Designing a minibinder against a bacterial lipoyl-binding domain-containing protein

Target sequence: MAVDDNDELYQVMLKSTLYEVKVEDERTRRLAGLVGGSSPIVGEILIKAPMPGVIVSIPVQERQKVTKEDIVVVLESMKMQNEFKSPKDGIISSIRVAPGDKVDQHAIMVTIS

Starting binder, 63 residues: PHIVVEPHGPPYDPLLEQMLRQTAERALRRGGPRAVPDALRRFVRYARENGVDDAEAIVRRNQ

The predicted pose of the binder on its target:
């Protein structure tokens, strides 16, 4: 039945990767968020600021165990809070910023091993 | 309704994806589906101005 209102597809290019963005109804059971074939991210991950901003909060501590999707740092950019979530299970190995700090693009905020 | 973001092709940057997703989700929550394309354009403009390479936004009608 063609009652799904998936009538617009947005494409955003960032750093040579194409992201398709769409609005889906709750009746859509496809798990489109499984992109990347669920490949595990291994090794130490550097949570770098993708764009400049100001640190709002860091709701984790060094040596804290985290799971995928746990919020590890909140950055205000574009006048909006951006919650950066761990892309994998792991342990917070370092926190290099504090609330109120200004960070530039590529600044390492948190590392996860 | 909710936002789905599907990256195509490596390399994949999960932090940029998270910012993109949250930008779109916020727009959807505040202004409905109609607000999403403008929010994506603003995100891309800001990203380009702040050194994100190859930042571009395309709004396509579903064919």

All structures and outcomes here come from computer predictions of the binding interface, and none has been measured.

1. What happens with L40→V in the binder's second helix? Predicted affinity is about the same, so the starting design remains the template for the next mutation. Leucine rests against target Y10, V12 and V21, whereas the shorter valine only grazes V12. Binder V36 and V44 pick up contacts with target V23 and V12, which may make up the difference.

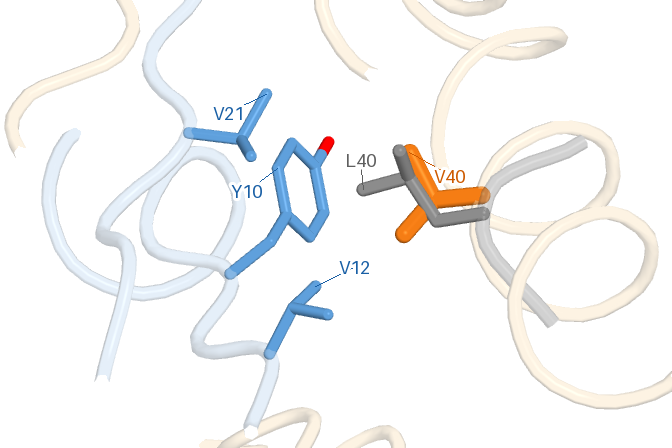
L40→V beside target Y10, V12 and V21, with the old side chain gray, the new one orange and target residues blue. Throughout, dashed lines are the polar contacts of just the one model drawn; the text goes by what most predictions agree on, which may be fewer bonds.

2. What do the loop mutations Y12→P and V59→N do together? Predicted binding is stronger, and this design becomes the template. Proline keeps the tyrosine's contact with target Y19, while N59 gives up the valine's contact with target Y10. A backbone hydrogen bond to target T17 shifts from binder P11 to P10, and binder V44 meets target V12. Proline may stiffen its loop usefully, but neither mutation is tested alone.

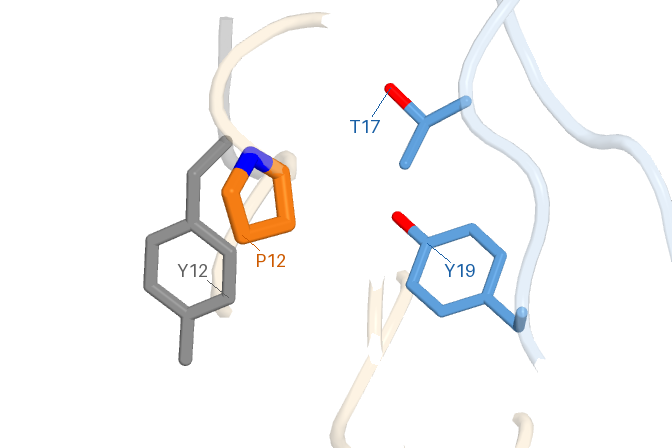
Y12→P with target T17 and Y19.

3. How does the binder respond to L15→M in the first helix and D54→G in a loop? The pair ranks about level with the template and is not kept. Methionine still covers target I47, P50 and F84, missing only K48, so another flexible, greasy side chain seems acceptable here. Glycine loses the aspartate's hydrogen bond to target S16, suggesting that this bond is dispensable.

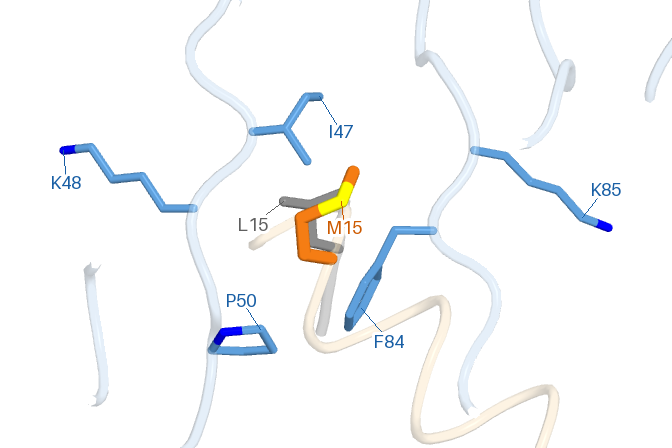
L15→M among target I47, K48, P50, F84 and K85.

4. Does P10→T, in the loop after the binder's first strand, make a difference? Predicted affinity hardly moves, and the template stays. Proline touches target S16 and makes a backbone hydrogen bond to T17, while threonine merely brushes T17. Those contacts apparently contribute little.

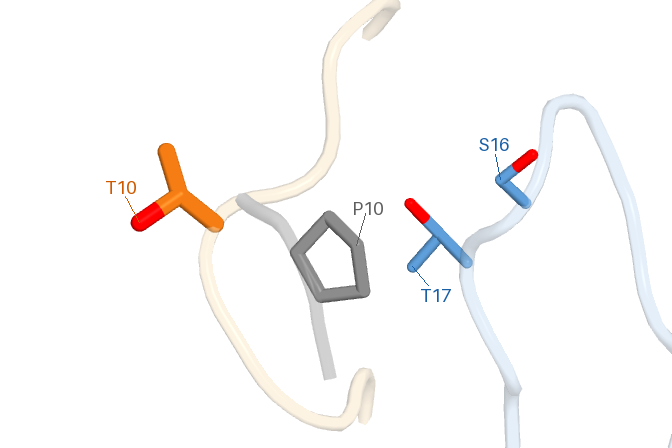
P10→T near target S16 and T17.

5. What follows from L20→E in the first helix with A55→L in a loop? The variant scores far below the template and is dropped. It cannot be placed reliably on the target, so only the old contacts offer clues. L20 lies against target V12, Y19 and V21, where burying a charge would probably be costly. A55 sits at the edge of target M13 and L14 and may have no room for leucine.

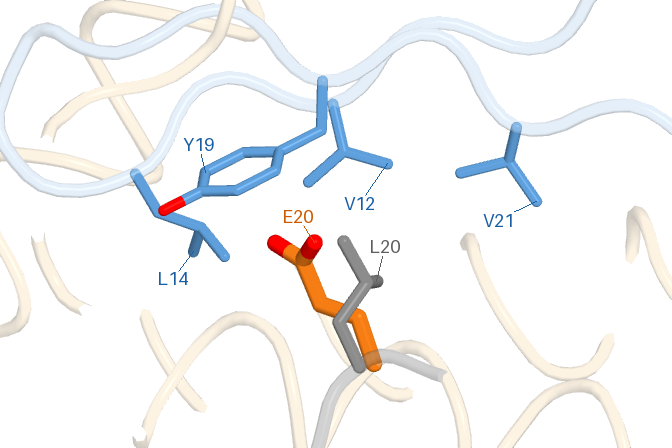
L20→E with target V12, L14, Y19 and V21, the variant superimposed on the earlier design's pose.

6. How do V4→T in the first strand and Y46→R in the second helix fare? Predicted affinity falls, so both are set aside. T4 retains the backbone pairing with target K22 and hydrogen-bonds to E24. Y46 lies against target M51 and M78 and hydrogen-bonds to S77 and the P52 backbone, but arginine keeps only the M78 contact. Losing the ring beside these methionines is a plausible cause, though not an isolated one.

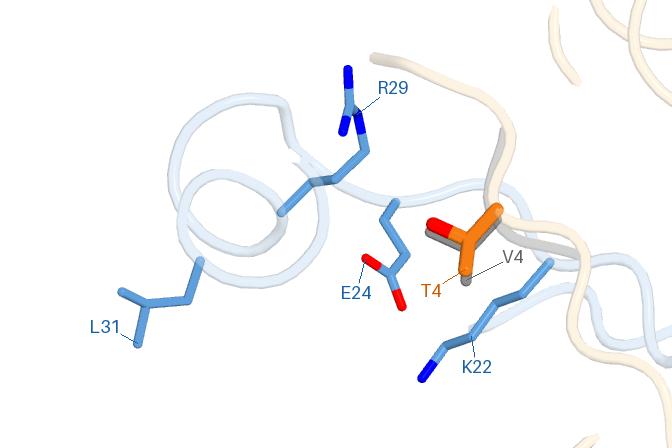
V4→T near target K22, E24, R29 and L31.

7. What about P1→S at the binder's N-terminus and E56→R in its second strand? This design ranks higher and takes over as the template. Where proline only skims the target, S1 makes a backbone hydrogen bond to target E26. Position 56 pairs with the backbone of target M13 both before and after. The new bond or the reversed charge could be responsible.

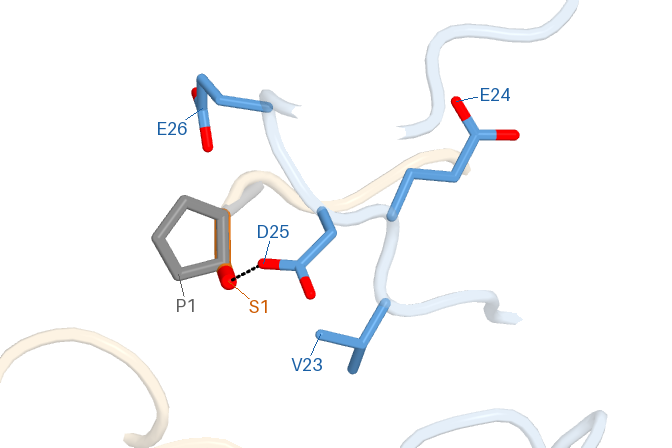
P1→S beside target V23, E24, D25 and E26.

8. Where do the loop mutation D13→T and the strand mutation R56→S lead? Predicted binding is much weaker, and the template is unchanged. Neutral threonine cannot reproduce the salt bridge from binder D13 to target K15, while S56 preserves the backbone pairing with target M13. The missing bridge is the more visible explanation, although the serine may contribute.

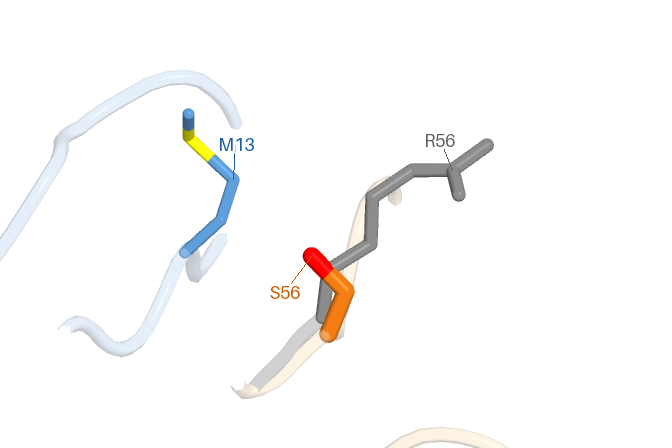
R56→S next to target M13.

9. What is the effect of G9→K and D13→Y, both in the loop before the first helix? The pair ranks far lower, yields no dependable model of the complex and is discarded. Tyrosine removes the charge that pairs with target K15, echoing step 8. G9 has no lasting contact with the target, but lysine could restrict a turn that glycine allows.

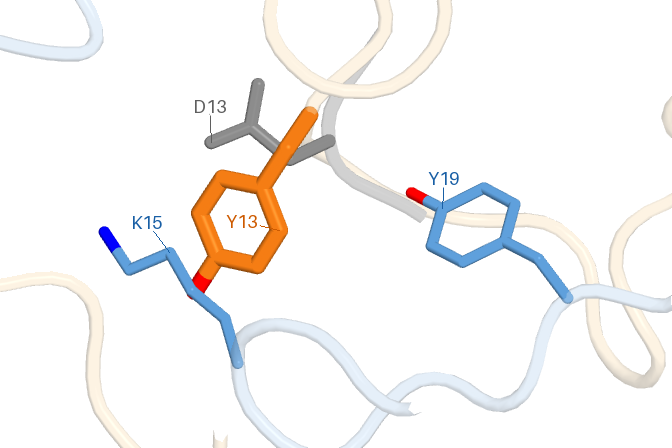
D13→Y with target K15 and Y19.

10. How does the second helix take P37→N and L40→F? Predicted affinity drops sharply, and neither is carried forward. N37 still touches target Y10, and F40 reaches Y10, V12 and V21 just as leucine does. Elsewhere, binder P33 loses target V23, V44 loses V12, and G51 loses its hydrogen bond to Q105. The larger ring may be nudging the helix out of place.

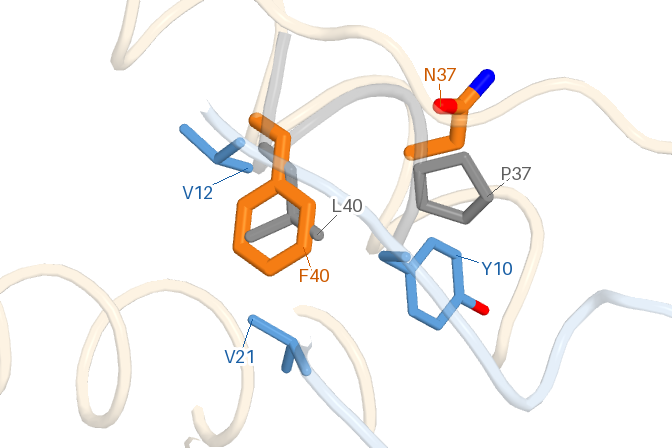
L40→F and P37→N against target Y10, V12 and V21.

11. And if L40→F is paired with R26→K in the first helix? This variant also scores far below the template and is left behind. Lysine stays against target M80 but lacks the arginine's hydrogen bond to the Q81 backbone. Binder P33, V44 and G51 lose the same contacts as in step 10, which points toward the shared phenylalanine without clearing the lysine.

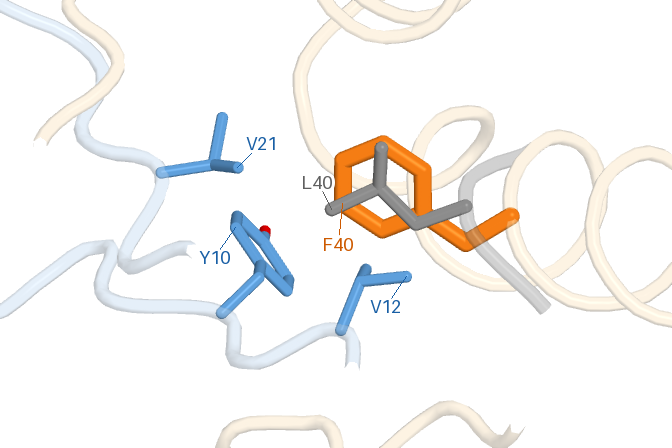
L40→F with target Y10, V12 and V21.

12. What does Q22→F do on its own in the first helix? Predicted affinity is far lower, with no trustworthy placement of the binder, so glutamine stays. Q22 lies along target E83 and hydrogen-bonds to its backbone. Phenylalanine cannot make that bond and is bulkier, so this strand edge seems to need a slimmer, polar partner.

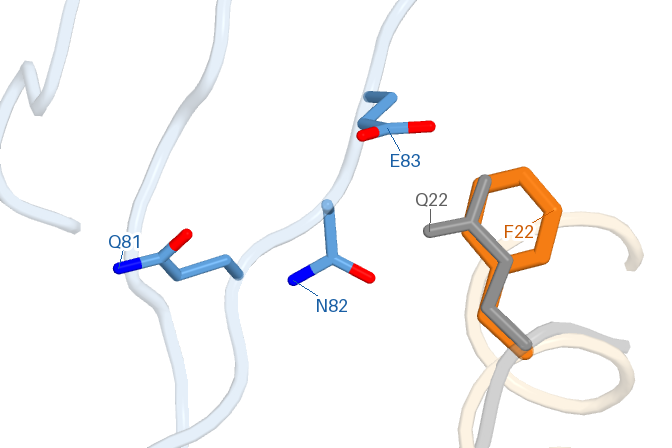
Q22→F beside target Q81, N82 and E83.

13. How much does A55→G, just before the second strand, matter? Predicted binding weakens greatly, and alanine is retained. Both residues make only glancing contact with target M13 and L14, so direct contacts do not explain the size of the loss. Binder V44 and A47 lose touch with target V12 and M51, hinting that the methyl group helps support the binder's own shape.

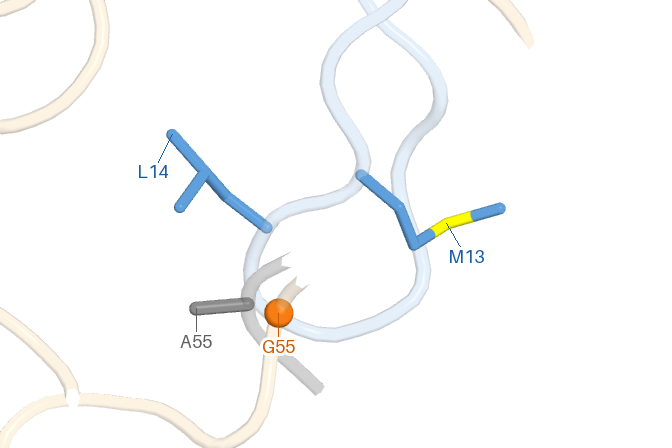
A55→G near target M13 and L14.

14. What comes of L28→Y in the first helix and I58→T in the second strand? The design ranks lower and is not adopted. Tyrosine touches target V23, as leucine does. T58 keeps the backbone pairing with target Q11 but loses the isoleucine's packing against it. Either that loss or the extra bulk at position 28 could account for the result.

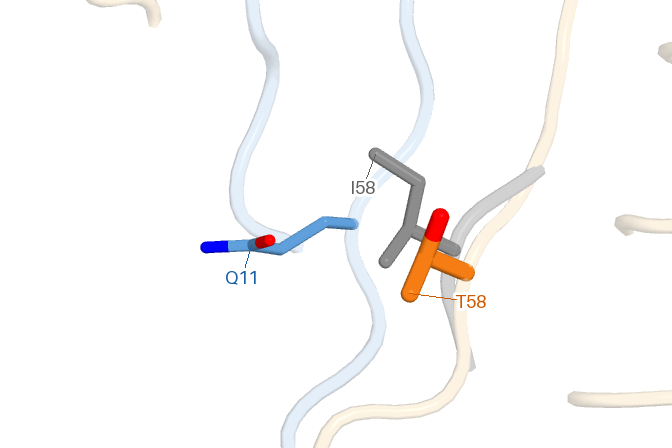
I58→T alongside target Q11.

15. What happens when the first strand receives E6→I? Predicted affinity rises, making this the new template. Glutamate forms a salt bridge with target K22, but it also sits near the like charge of target E20. Isoleucine gives up both interactions and keeps the backbone pairing with E20. Relief of repulsion, perhaps helped by isoleucine's preference for strands, appears to outweigh the lost bridge.

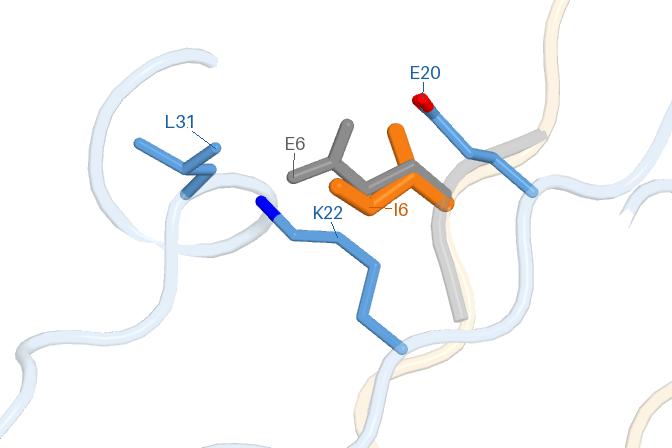
E6→I near target E20, K22 and L31.

16. How do G51→A and D54→N, in the loop after the second helix, compare with the template? They score far below it and are dropped, leaving the binding geometry uncertain. In the template, the G51 backbone hydrogen-bonds to target Q105, and D54 bonds to target S16. Since step 3 tolerates losing the aspartate, suspicion falls more on G51→A, which may obstruct a turn suited to glycine.

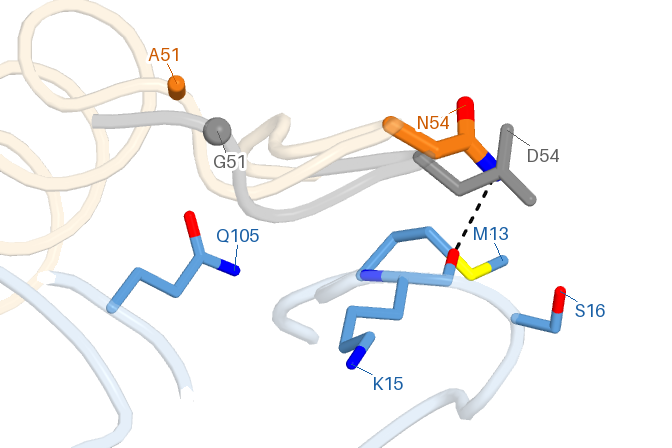
D54→N and G51→A with target M13, K15, S16 and Q105.

17. What results from A24→S in the first helix and L40→G in the second? Predicted binding is far weaker, no convincing complex emerges, and the template holds. A24 only brushes target V21. Glycine removes the whole side chain facing target Y10, V12 and V21 and tends to destabilize helices. Position 40 thus seems to tolerate trimming to valine but not emptying, though S24 may share the blame.

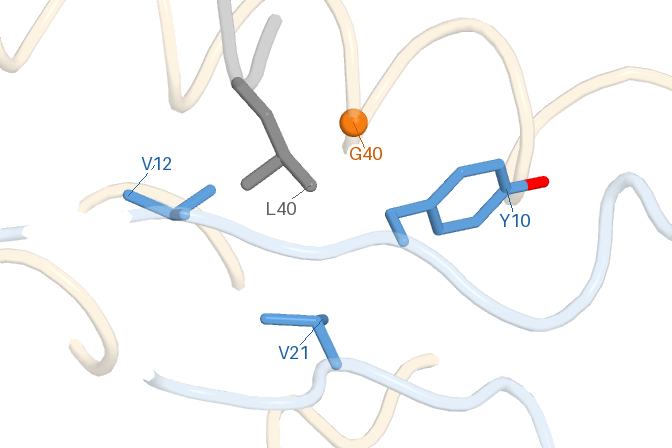
L40→G with target Y10, V12 and V21, the variant overlaid on the earlier design's pose.

18. What do P11→N in a loop and D38→A in the second helix bring? The pair scores above the template and is kept. Unlike P11, which scarcely reaches target T17, N11 makes a backbone hydrogen bond to it. Binder P10 and P12 lose their target contacts, while L15 gains target P50. Position 38 has no persistent target contact either way, so any benefit from alanine would be indirect, perhaps through helix stability. The credit cannot be divided.

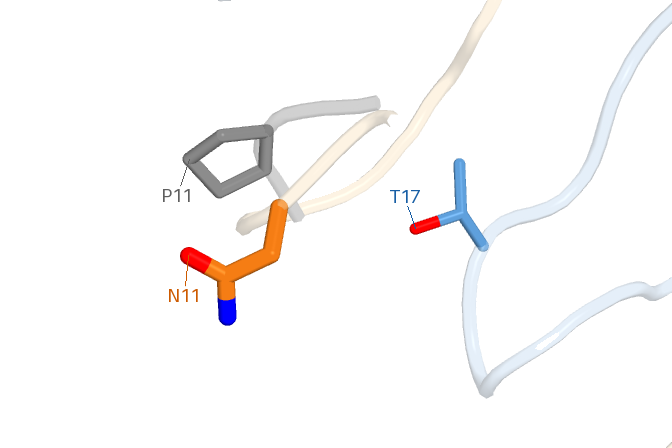
P11→N beside target T17.

The step 18 design is the best overall, with a confidently modelled interface and predicted affinity far higher than at the start. It carries P1→S, E6→I, P11→N, Y12→P, D38→A, E56→R and V59→N.

Final binder: SHIVVIPHGPNPDPLLEQMLRQTAERALRRGGPRAVPAALRRFVRYARENGVDDARAINRRNQ

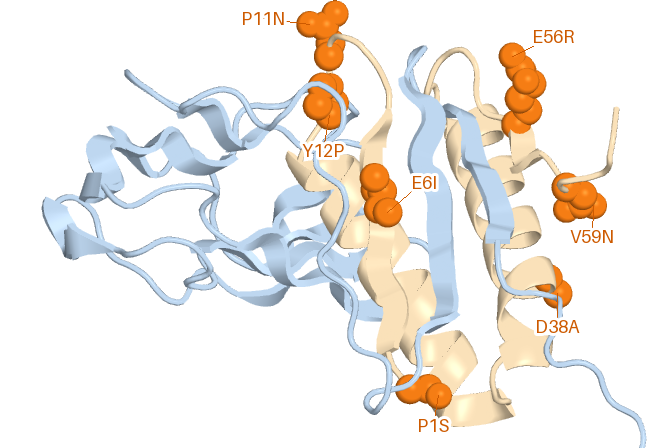
The whole final complex, with the target pale blue, the binder pale orange and side chains that differ from the start as orange spheres.

What does this target want from a binder? The predictions favor backbone pairing along its exposed strands: binder H2, V4, I6 and H8 run along target E24, K22, E20 and L18, while R56 and I58 pair with M13 and Q11. At position 6, opposite target E20, isoleucine is preferred to glutamate.

The models also favor nonpolar cover from the helices. Binder L20 and L40 face the patch around target V12 and V21, and position 40 appears to suit a medium aliphatic side chain, leucine or valine. L15 and M19 lie against target P50 and F84, and the aromatic F43 and Y46 against M51 and M78, although M19 and F43 are never varied.

Around these patches, the predictions support keeping glutamine at 22 for the target E83 backbone and alanine at 55. Evidence from paired mutations also favors an acid at 13 for target K15, glycine at 51 and, more tentatively, arginine at 26. The clearest things to avoid are phenylalanine at 22 and glycine at 55, followed by a charge at 20, phenylalanine or glycine at 40, and loss of the ring at 46.